The most distinctive feature of this epitope is a tryptophan displayed on a helical surface, a broad aromatic face ringed by acidic and small polar residues. It belongs to LYR motif-containing protein 2 from Zygoptera, possibly shown here as a single domain, and the binder is an antibody Fv.

Target sequence: MAGKITPTLSLKQFMMRKQVLGLYRSILRTIREVPGEKNKKELKDWVRADFRSNMHVIDENAVKVLLQHGKTFQEELRRSLSMSR

Starting design, heavy chain then light chain: VH: EVKLLESGGGLVQPGGSLKLSCAASGFKDDLNALNWVRQAPGKGLEWIGEILEFINMKNYTPSLKDKFIISRDNAKNTLYLQMIKVRSEDTALYYCVRGGIKRMSIESWGQGTLVTVSA VL: QAVVTQESALTTSPGETVTLTCRSSTGGRPNAPNMNWVQEKPDHLFTGLIGGASNRLPGVPARFSGSLIGDKAALTITGAQTEDEAIYFCALIRLLGNVFGGGTKLTVL

Modelled complex:
């Protein structure tokens, strides 16, 4: 029965999983630039919770939607950080 | 405690513009997601957008991105929703909603302000 | 996009236990830590009930609880009361924007 990610994923699903993990790590890196240790921690916790909420999603179209949402979030975060200078 | 009061609604003609306000107070810190949500007659809830207070980061429903501008005046503790080129479909109750980033939650609601778009 | 699905209507009686459910349609299973529950009473009065899937918000009666049941988020009212007749929305909370379900009309007879 399903309930965990295993090597039984198709090649395409495996490559998309790597994209998700890469994006997640990139977002956490961007959060390092957020001013204030308390605010930085809370935003990291939010991103971690969102990742955990979606880690079981394996449908290719749903994963593509989630990837685009994550990329858009990162773009808006970068814009916000550049304006706070 | 937390108080949210919307204002600025009213009658507006199609193609016009309108700026809604939300007087927001009682927050204990700046870890707030302040949201605008609307409910058209006979319809469910539609999330419009948010501003993350502590970094002034704005997010919108993609199809609404060019119709609305969210802003905040920290000195006045006021959240704004600028409506651009309104259409009859924009007739709705507009709510200011406060959420907490820590709990990833929508917690406090204002009572709403009515926008009516009519020729 | 994500679509959040709820029962359109449910009927219960005072004193009974009723469970409302909520499911996201973005490629399978909702992960309910991000699901919130909101109550709408007559004249468009909205009150938050549950944050973070299971955290009852301040001032919310103890008869309301949030949980996960299978692939759905659930709002359970243990010992329903006549004043619990309302529309209940669930909301999926995401990094980029939130998605509301269509709402469940709960009738208490």
């Amino acid at each position: 029965m399903a309930g965990k990610i295993t090597p039984t994923l198709s090649l395409k699903q495996f490559m998309m999983r790597k994209q998700v993990l890469g994006l997640y790590r990139s977002i956490l890196r961007t959060i390092r630039e957020v001013p204030g240790e308390k605010n930085k921690k809370e935003l990291k916790d939010w991103v971690r919770a969102d990742f955990r909420s979606n880690m079981h999603v394996i449908d290719e179209n749903a994963v593509k939607v989630l990837l685009q949402h994550g990329k858009t979030f990162q773009e808006e975060l970068r814009r916000s950080l550049s304006m706070s200078r | 405690e937390v108080k949210l009061l919307e204002s600025g609604g009213g009658l507006v003609q199609p193609g016009g513009s309108l700026k809604l306000s939300c007087a927001a107070s009682g927050f204990k810190d700046d870890l707030n997601a302040l949201n605008w949500v609307r409910q058209a007659p006979g319809k469910g809830l539609e999330w419009i957008g948010e501003i993350l207070e502590f970094i002034n980061m704005k997010n919108y429903t993609p199809s609404l991105k060019d119709k609305f501008i969210i802003s905040r005046d920290n000195a006045k503790n006021t959240l704004y929703l600028q409506m651009i080129k309104v259409r009859s479909e924009d007739t709705a109750l507009y709510y200011c909603v406060r959420g907490g980033i820590k709990r990833m939650s929508i917690e406090s609601w204002g009572q709403g302000t009515l926008v009516t778009v009519s020729a | 996009q994500a679509v959040v699905t709820q029962e359109s209507a449910l009927t219960t009686s005072p004193g009974e236990t009723v469970t409302l459910t909520c499911r996201s349609s973005t490629g399978g299973r909702p992960n309910a830590p991000n699901m919130n529950w909101v109550q709408e009473k007559p004249d468009h009065l909205f009150t938050g009930l549950i944050g973070g899937a299971s955290n009852r918000l301040p001032g919310v009666p103890a008869r309301f609880s949030g949980s996960l049941i299978g692939d759905k988020a659930a709002l359970t009212i243990t010992g329903a009361q006549t004043e619990d007749e309302a529309i209940y929305f669930c909301a999926l909370i995401r990094l980029l924007g939130n998605v509301f379900g269509g709402g469940t009309k709960l009738t208490v007879l």

Residues are numbered sequentially along each chain, not by an antibody scheme. Every structure and every outcome below was computed, none measured: a model rated each predicted interface, and that rating stood in for binding.

The tryptophan is target W46. In the starting model it lay between the chains, touched by heavy-chain L52, I101 and M104 and by light-chain L95. L95 also packed against target V47, D50 and F73, and its backbone hydrogen-bonded to D50. Heavy-chain L31 and F54 covered target K38, N39, E42 and L43, while M57 and K65 reached F73, E76, L77 and S80. Light-chain N31 and N34 met target S53, and L96 met H69 and T72. This design was the first incumbent.

## Step 1: light-chain I93D and R94Y

Both mutations fell in CDR-L3. Light-chain I93 made only slight contact with target D50, and R94 only grazed W46, D50 and H69. One mutation introduced a negative charge, and the other replaced a positive charge with an aromatic ring.

The pair was predicted to bind about as well as the incumbent, which was kept. D93 lightly touched W46, and Y94 brushed the same three residues as R94. Elsewhere, heavy-chain L52 and I101 lost their packing on W46, and light-chain N34 lost its hydrogen bond to S53. The contacts do not explain why these losses cost so little.

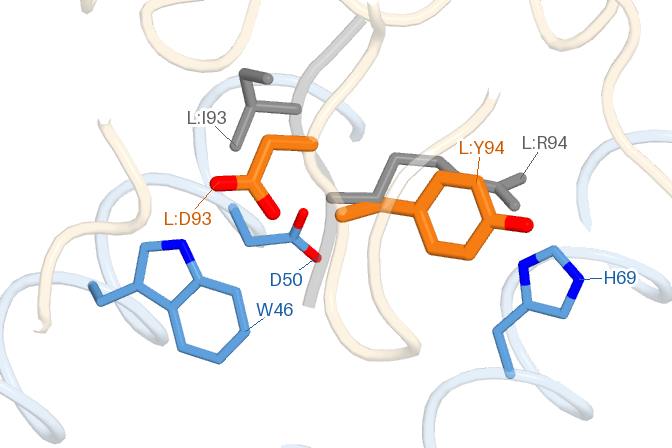
Light-chain I93D and R94Y beside target W46, D50 and H69, with the old side chains in gray, the new ones in orange and the target residues in blue. The close-ups each come from a single predicted structure, whose polar contacts are dashed; the discussion ignores those that don't recur across predictions.

## Step 2: heavy-chain N56D and light-chain N34G

Heavy-chain N56, in CDR-H2, lay at the edge of the interface with a faint contact to target S80. Light-chain N34, in CDR-L1, hydrogen-bonded to S53. The first mutation added a negative charge; the second removed a side chain altogether.

Together they were expected to hurt, and the incumbent stayed. The model placed the variant without confidence, so no new contacts can be read. Glycine cannot supply a side-chain hydrogen bond, which may have contributed, but the two effects were not separated.

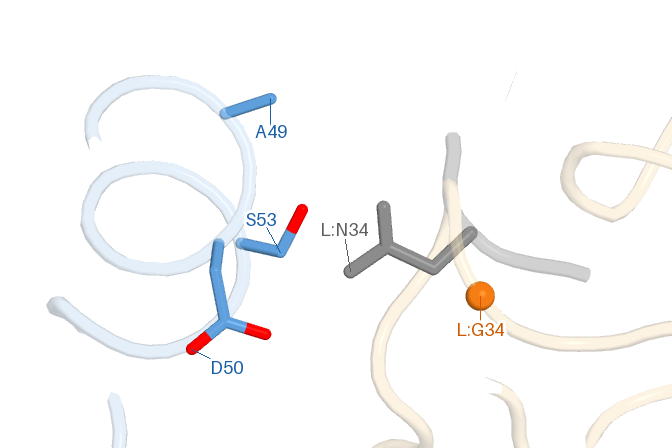
Light-chain N34G near target A49, D50 and S53.

## Step 3: heavy-chain D29N and light-chain L95I

Heavy-chain D29, in CDR-H1, lightly touched target K38. Light-chain L95, in CDR-L3, packed on W46, V47, D50 and F73 while its backbone hydrogen-bonded to D50. D29N removed a charge; L95I only changed the shape of a greasy side chain.

The prediction put this variant level with the incumbent, which was retained. N29 still grazed K38, and I95 reproduced every listed contact of L95, including the backbone bond. Heavy-chain K65 lost its salt bridge with E76. Isoleucine is as nonpolar as leucine and similar in size, which probably explains the unchanged packing.

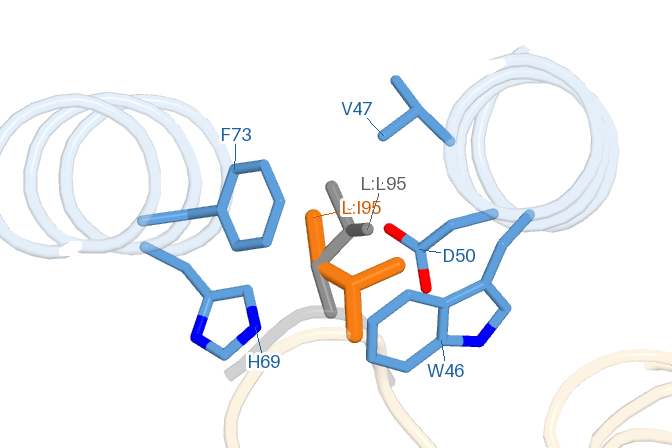
Light-chain L95I with target W46, V47, D50, H69 and F73.

## Step 4: heavy-chain L31P and light-chain L95M

Heavy-chain L31, in CDR-H1, packed on target K38 and E42. Light-chain L95 was again the central contact on W46, V47, D50 and F73. The mutations put a rigid proline at the first site and a longer, flexible nonpolar chain at the second.

No clear difference from the incumbent was predicted, so it remained in place. The binding pose shifted. P31 kept no lasting contact with the target, whereas M95 packed on I27, W46, D50, G70 and F73 and retained the backbone bond to D50. Heavy-chain K102 gained a salt bridge with E42, light-chain R29 a backbone-to-backbone bond with S53, and the N31 side chain a bond to the backbone of A49. Heavy-chain L52 left W46. These gains may have offset the losses.

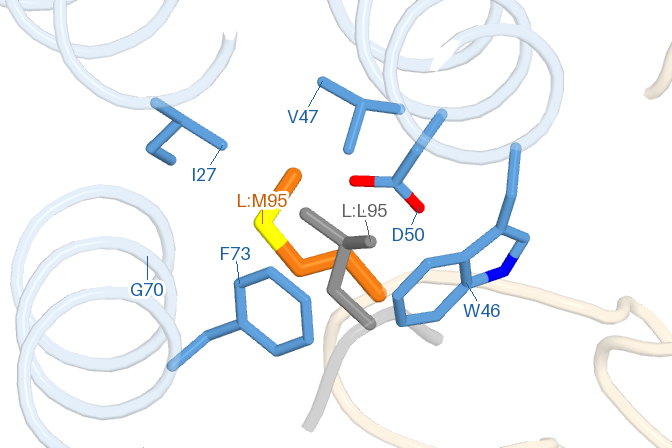
Light-chain L95M around target I27, W46, V47, D50, G70 and F73.

## Step 5: heavy-chain K102D and light-chain G27A

Heavy-chain K102, in CDR-H3, came close to target E42 but made little contact. Light-chain G27, in CDR-L1, just reached V57. The first mutation reversed a charge; the second added a single methyl group.

This combination came out behind in the prediction, and the incumbent was kept. Its pose was too uncertain to give contacts. An aspartate near E42 would bring two negative charges together, a likely source of repulsion, though G27A may also have contributed.

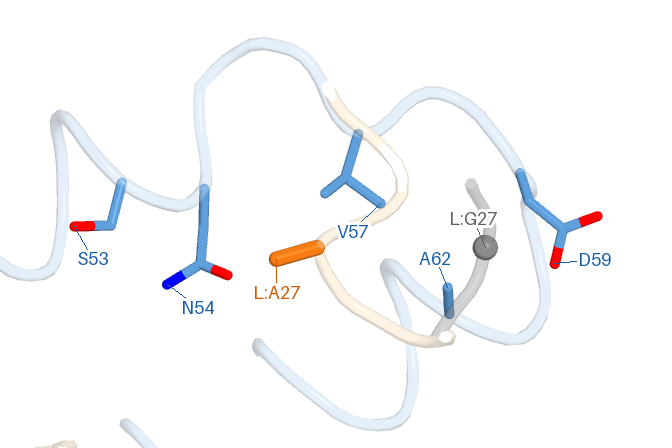
Light-chain G27A, laid onto the earlier design's pose, near target S53, N54, V57, D59 and A62.

## Step 6: heavy-chain D29E and light-chain L95V

Heavy-chain D29 still made its light contact with K38, and light-chain L95 its packing on W46, V47, D50 and F73 with the backbone bond to D50. D29E kept the charge on a longer chain; L95V shortened the nonpolar one.

The variant was predicted to be roughly equal to the incumbent, which was not replaced. E29 held no steady contact. V95 packed on the same four residues but lost the backbone bond. Its nonpolar character probably preserved the packing, even with a smaller side chain.

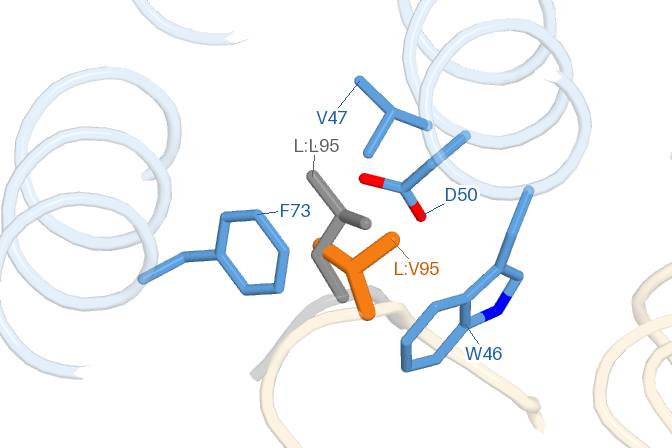
Light-chain L95V against target W46, V47, D50 and F73.

## Step 7: heavy-chain N56D and light-chain T26E

Heavy-chain N56D returned, at the position that faintly touched S80. It was joined by a mutation at light-chain T26, in CDR-L1, which lightly contacted target V57 and A62. Both mutations introduced negative charge.

Weaker binding was predicted, and the incumbent held. Neither new residue was placed reliably. A charged glutamate suits nonpolar V57 and A62 poorly, which may be part of the reason, but N56D was present too.

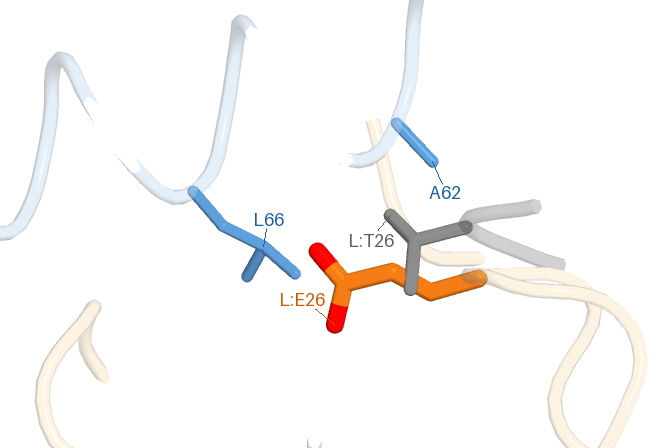
Light-chain T26E near target A62 and L66.

## Step 8: heavy-chain D30N and I55R

Heavy-chain D30, in CDR-H1, had no steady contact with the target. I55, in CDR-H2, hydrogen-bonded to S80 through its backbone. The first mutation neutralized an acid; the second replaced a nonpolar side chain with a long, positively charged one.

The variant was predicted to bind much more weakly, and the incumbent stayed. No trustworthy contacts emerged for either residue. The size and charge of arginine may have disturbed the loop around position 55, although D30N was not tested apart from it.

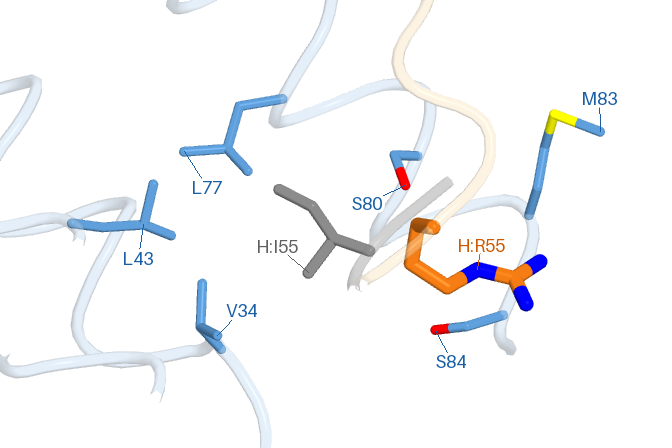
Heavy-chain I55R near target V34, L43, L77, S80, M83 and S84.

## Step 9: heavy-chain D29I and light-chain N31E

Heavy-chain D29 made its slight contact with K38, and light-chain N31, in CDR-L1, packed on S53. Here an acid became nonpolar on one chain, while a neutral polar residue became an acid on the other.

The change was expected to hurt, so the incumbent was carried forward. The interface was not modelled with confidence. D29I removed a charge that could complement K38, but D29N had removed it in step 3 without a clear penalty, so the cause remains open.

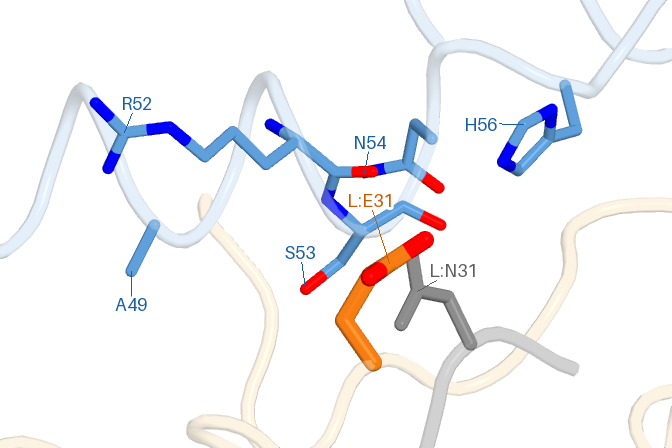
Light-chain N31E, laid onto the earlier design's pose, near target A49, R52, S53, N54 and H56.

## Step 10: heavy-chain F54L and light-chain L95D

Heavy-chain F54, in CDR-H2, packed on target N39 and L43. Light-chain L95 packed on W46, V47, D50 and F73 and made its backbone bond to D50. F54L gave up an aromatic ring; L95D placed an acid at the centre of the site.

A large loss was predicted, and the incumbent remained. Contacts could not be assigned with confidence. An aspartate would be poorly matched to W46, V47 and F73 and would add negative charge beside D50, a plausible reason for much of the loss. F54L's share is unknown.

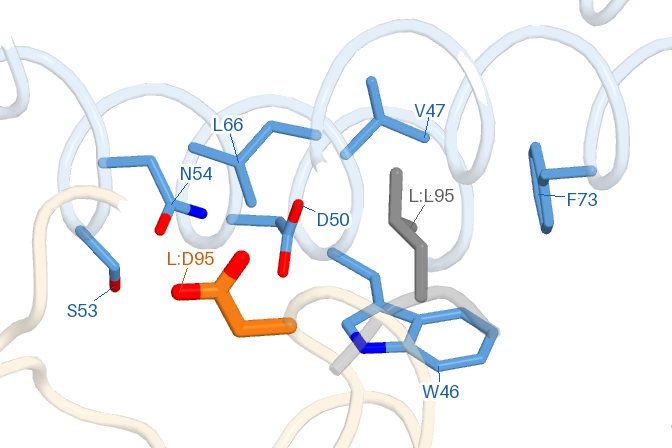
Light-chain L95D, laid onto the earlier design's pose, near target W46, V47, D50, S53, N54, L66 and F73.

## Step 11: light-chain G27Y and L96K

Light-chain G27 lightly touched V57, while L96, in CDR-L3, packed on H69 and T72. The mutations added a large aromatic ring in CDR-L1 and a long charged chain in CDR-L3.

The pair fell behind the incumbent in the prediction and was not adopted. Its contacts were left unresolved. Lysine would replace L96's nonpolar packing with a charge, which may have hurt, but the bulky Y27 could also have been responsible.

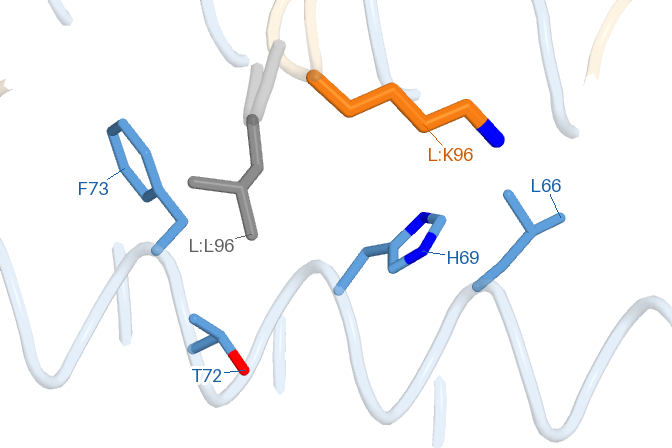
Light-chain L96K with target L66, H69, T72 and F73.

## Step 12: heavy-chain K102S and light-chain R94F

Heavy-chain K102 lay near E42 with little contact, and light-chain R94 grazed W46, D50 and H69. Both mutations removed a positive charge, leaving a small hydroxyl on the heavy chain and an aromatic ring on the light.

Tighter binding was predicted, and this variant became the incumbent. S102 packed on E42 and D45 and hydrogen-bonded to E42 through both side chain and backbone. F94 still only brushed W46 and D50. Heavy-chain I101 gained packing on E42, while light-chain N34 lost its bond to S53. Serine is small and polar, which probably suited it to E42, but R94F's contribution was not isolated.

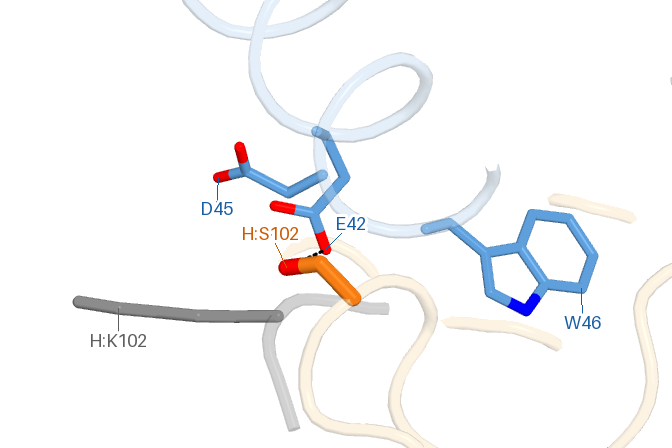
Heavy-chain K102S beside target E42, D45 and W46.

## Step 13: light-chain T26S and L95F

In the new incumbent, light-chain T26 packed on A62, and L95 kept its packing on W46, V47, D50 and F73 with the backbone bond to D50. T26S removed a methyl group; L95F installed a bulkier aromatic side chain.

The variant was predicted to bind more weakly, leaving the incumbent unchanged. S26 lost steady contact. F95 still packed on all four residues but without the backbone bond. Heavy-chain F54 gained packing on V34, while L31 lost K38, I101 lost E42 and S102 lost its backbone bond to E42. Phenylalanine's extra bulk may have displaced neighbouring contacts.

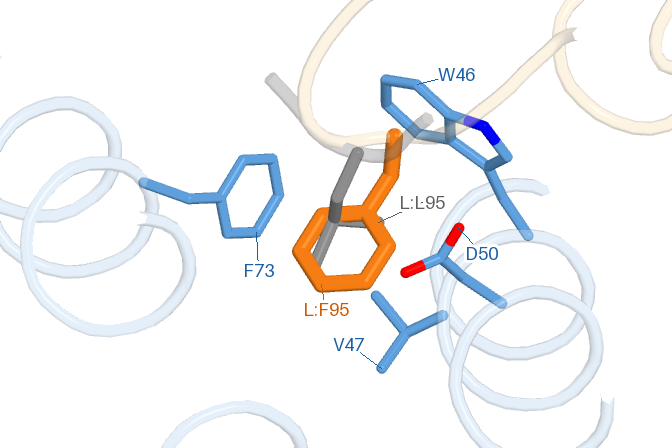
Light-chain L95F with target W46, V47, D50 and F73.

## Step 14: heavy-chain I55V and light-chain L95M

Heavy-chain I55 made its backbone bond to S80, and light-chain L95 held its usual four packing contacts and its backbone bond to D50. I55V trimmed a nonpolar side chain, while L95M returned on the new background.

The pair came out behind, and the incumbent stayed. V55 kept the bond to S80. M95 kept the packing but lost the bond to D50. That loss may have mattered, although V95 had lost the same bond in step 6 without a clear penalty.

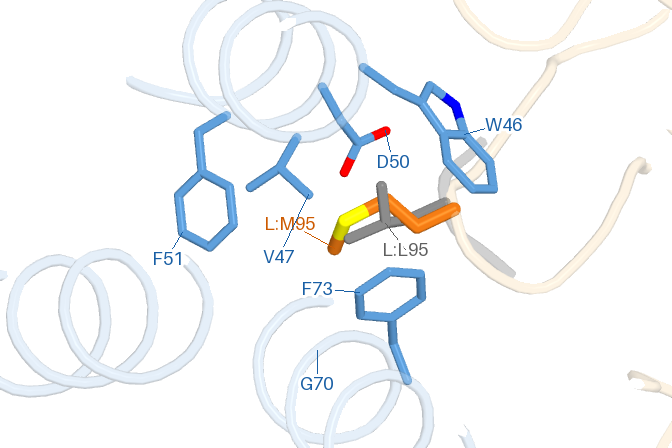
Light-chain L95M near target W46, V47, D50, F51, G70 and F73.

## Step 15: light-chain R29L and L96V

Light-chain R29, in CDR-L1, formed a salt bridge with D50 and both hydrogen-bonded to and packed on N54. L96 packed on H69, T72 and F73. One mutation exchanged a charge for a nonpolar side chain; the other shortened a nonpolar residue.

This variant came out ahead in the prediction and became the incumbent. L29 packed on H56, and V96 kept T72 and F73 but not H69. Light-chain F94 now packed on H69, and P33 on S53. The added packing may have compensated for the lost salt bridge, but the contacts do not show which mutation helped.

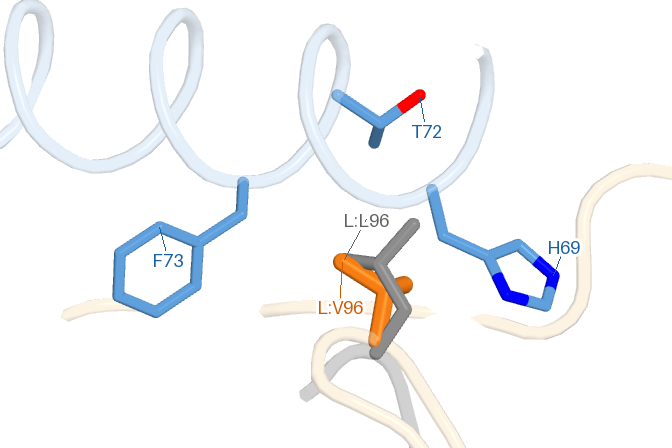
Light-chain L96V with target H69, T72 and F73.

## Step 16: heavy-chain I101L and light-chain P33S

Heavy-chain I101, in CDR-H3, packed on E42 and W46, while light-chain P33, in CDR-L1, packed on S53. The mutations exchanged one nonpolar shape for another and replaced a proline with a small hydroxyl residue.

The pair was expected to help, and it replaced the incumbent. L101 packed on the same two residues as I101. S33 hydrogen-bonded to S53, and light-chain I93 gained packing on W46. The small, polar serine probably suited S53, though the gain cannot be assigned to it alone.

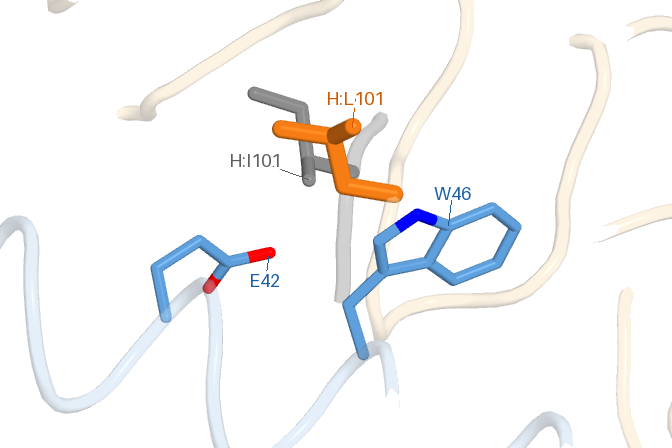
Heavy-chain I101L beside target E42 and W46.

## The final design

The step 16 variant was the overall best, predicted to bind far more tightly than the starting design, with a confidently modelled interface. It carried heavy-chain I101L and K102S and light-chain R29L, P33S, R94F and L96V.

Final design, heavy chain then light chain: VH: EVKLLESGGGLVQPGGSLKLSCAASGFKDDLNALNWVRQAPGKGLEWIGEILEFINMKNYTPSLKDKFIISRDNAKNTLYLQMIKVRSEDTALYYCVRGGLSRMSIESWGQGTLVTVSA VL: QAVVTQESALTTSPGETVTLTCRSSTGGLPNASNMNWVQEKPDHLFTGLIGGASNRLPGVPARFSGSLIGDKAALTITGAQTEDEAIYFCALIFLVGNVFGGGTKLTVL

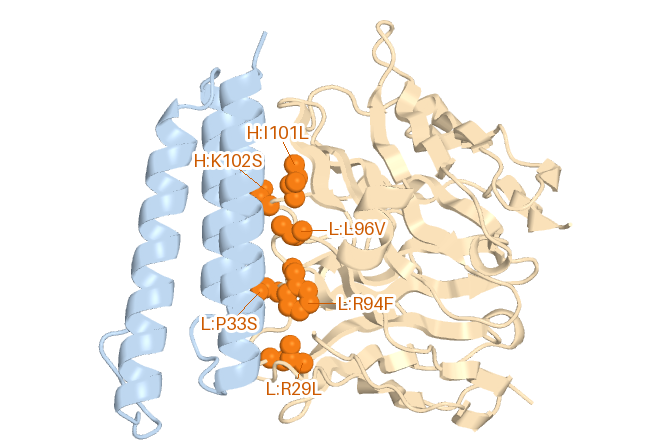
The whole final complex, with the target in pale blue, the binder in pale orange and the side chains that differ from the start as orange spheres.

## What this target wants from a binder

The predictions favored a nonpolar centre around target W46. Light-chain L95 was its anchor: isoleucine, valine and methionine each appeared in a variant level with the incumbent, but methionine also appeared in a weaker one, as did phenylalanine, and aspartate in a much weaker one. A medium-sized nonpolar side chain is therefore the safest choice. Heavy-chain L101 and M104 completed the cover over W46, and at light-chain 96 valine fared better than lysine, each in company.

Beside target E42, the predictions favored a small polar residue at heavy-chain 102 and gave no support to an acid. Near S53, light-chain S33 and N34 suggested a place for small polar side chains. Light-chain F94 appeared in a gain and later packed on L66 and H69, so an aromatic ring seems acceptable there.

In CDR-H2, the case for keeping F54 and I55 is reasonable but unproven, since their replacements were tested only in pairs. The same doubt covers heavy-chain N56D and the changes at light-chain T26 and G27, which appeared only in weaker variants. The clearest caution is against placing charge in the nonpolar centre, or negative charge beside E42 and D50.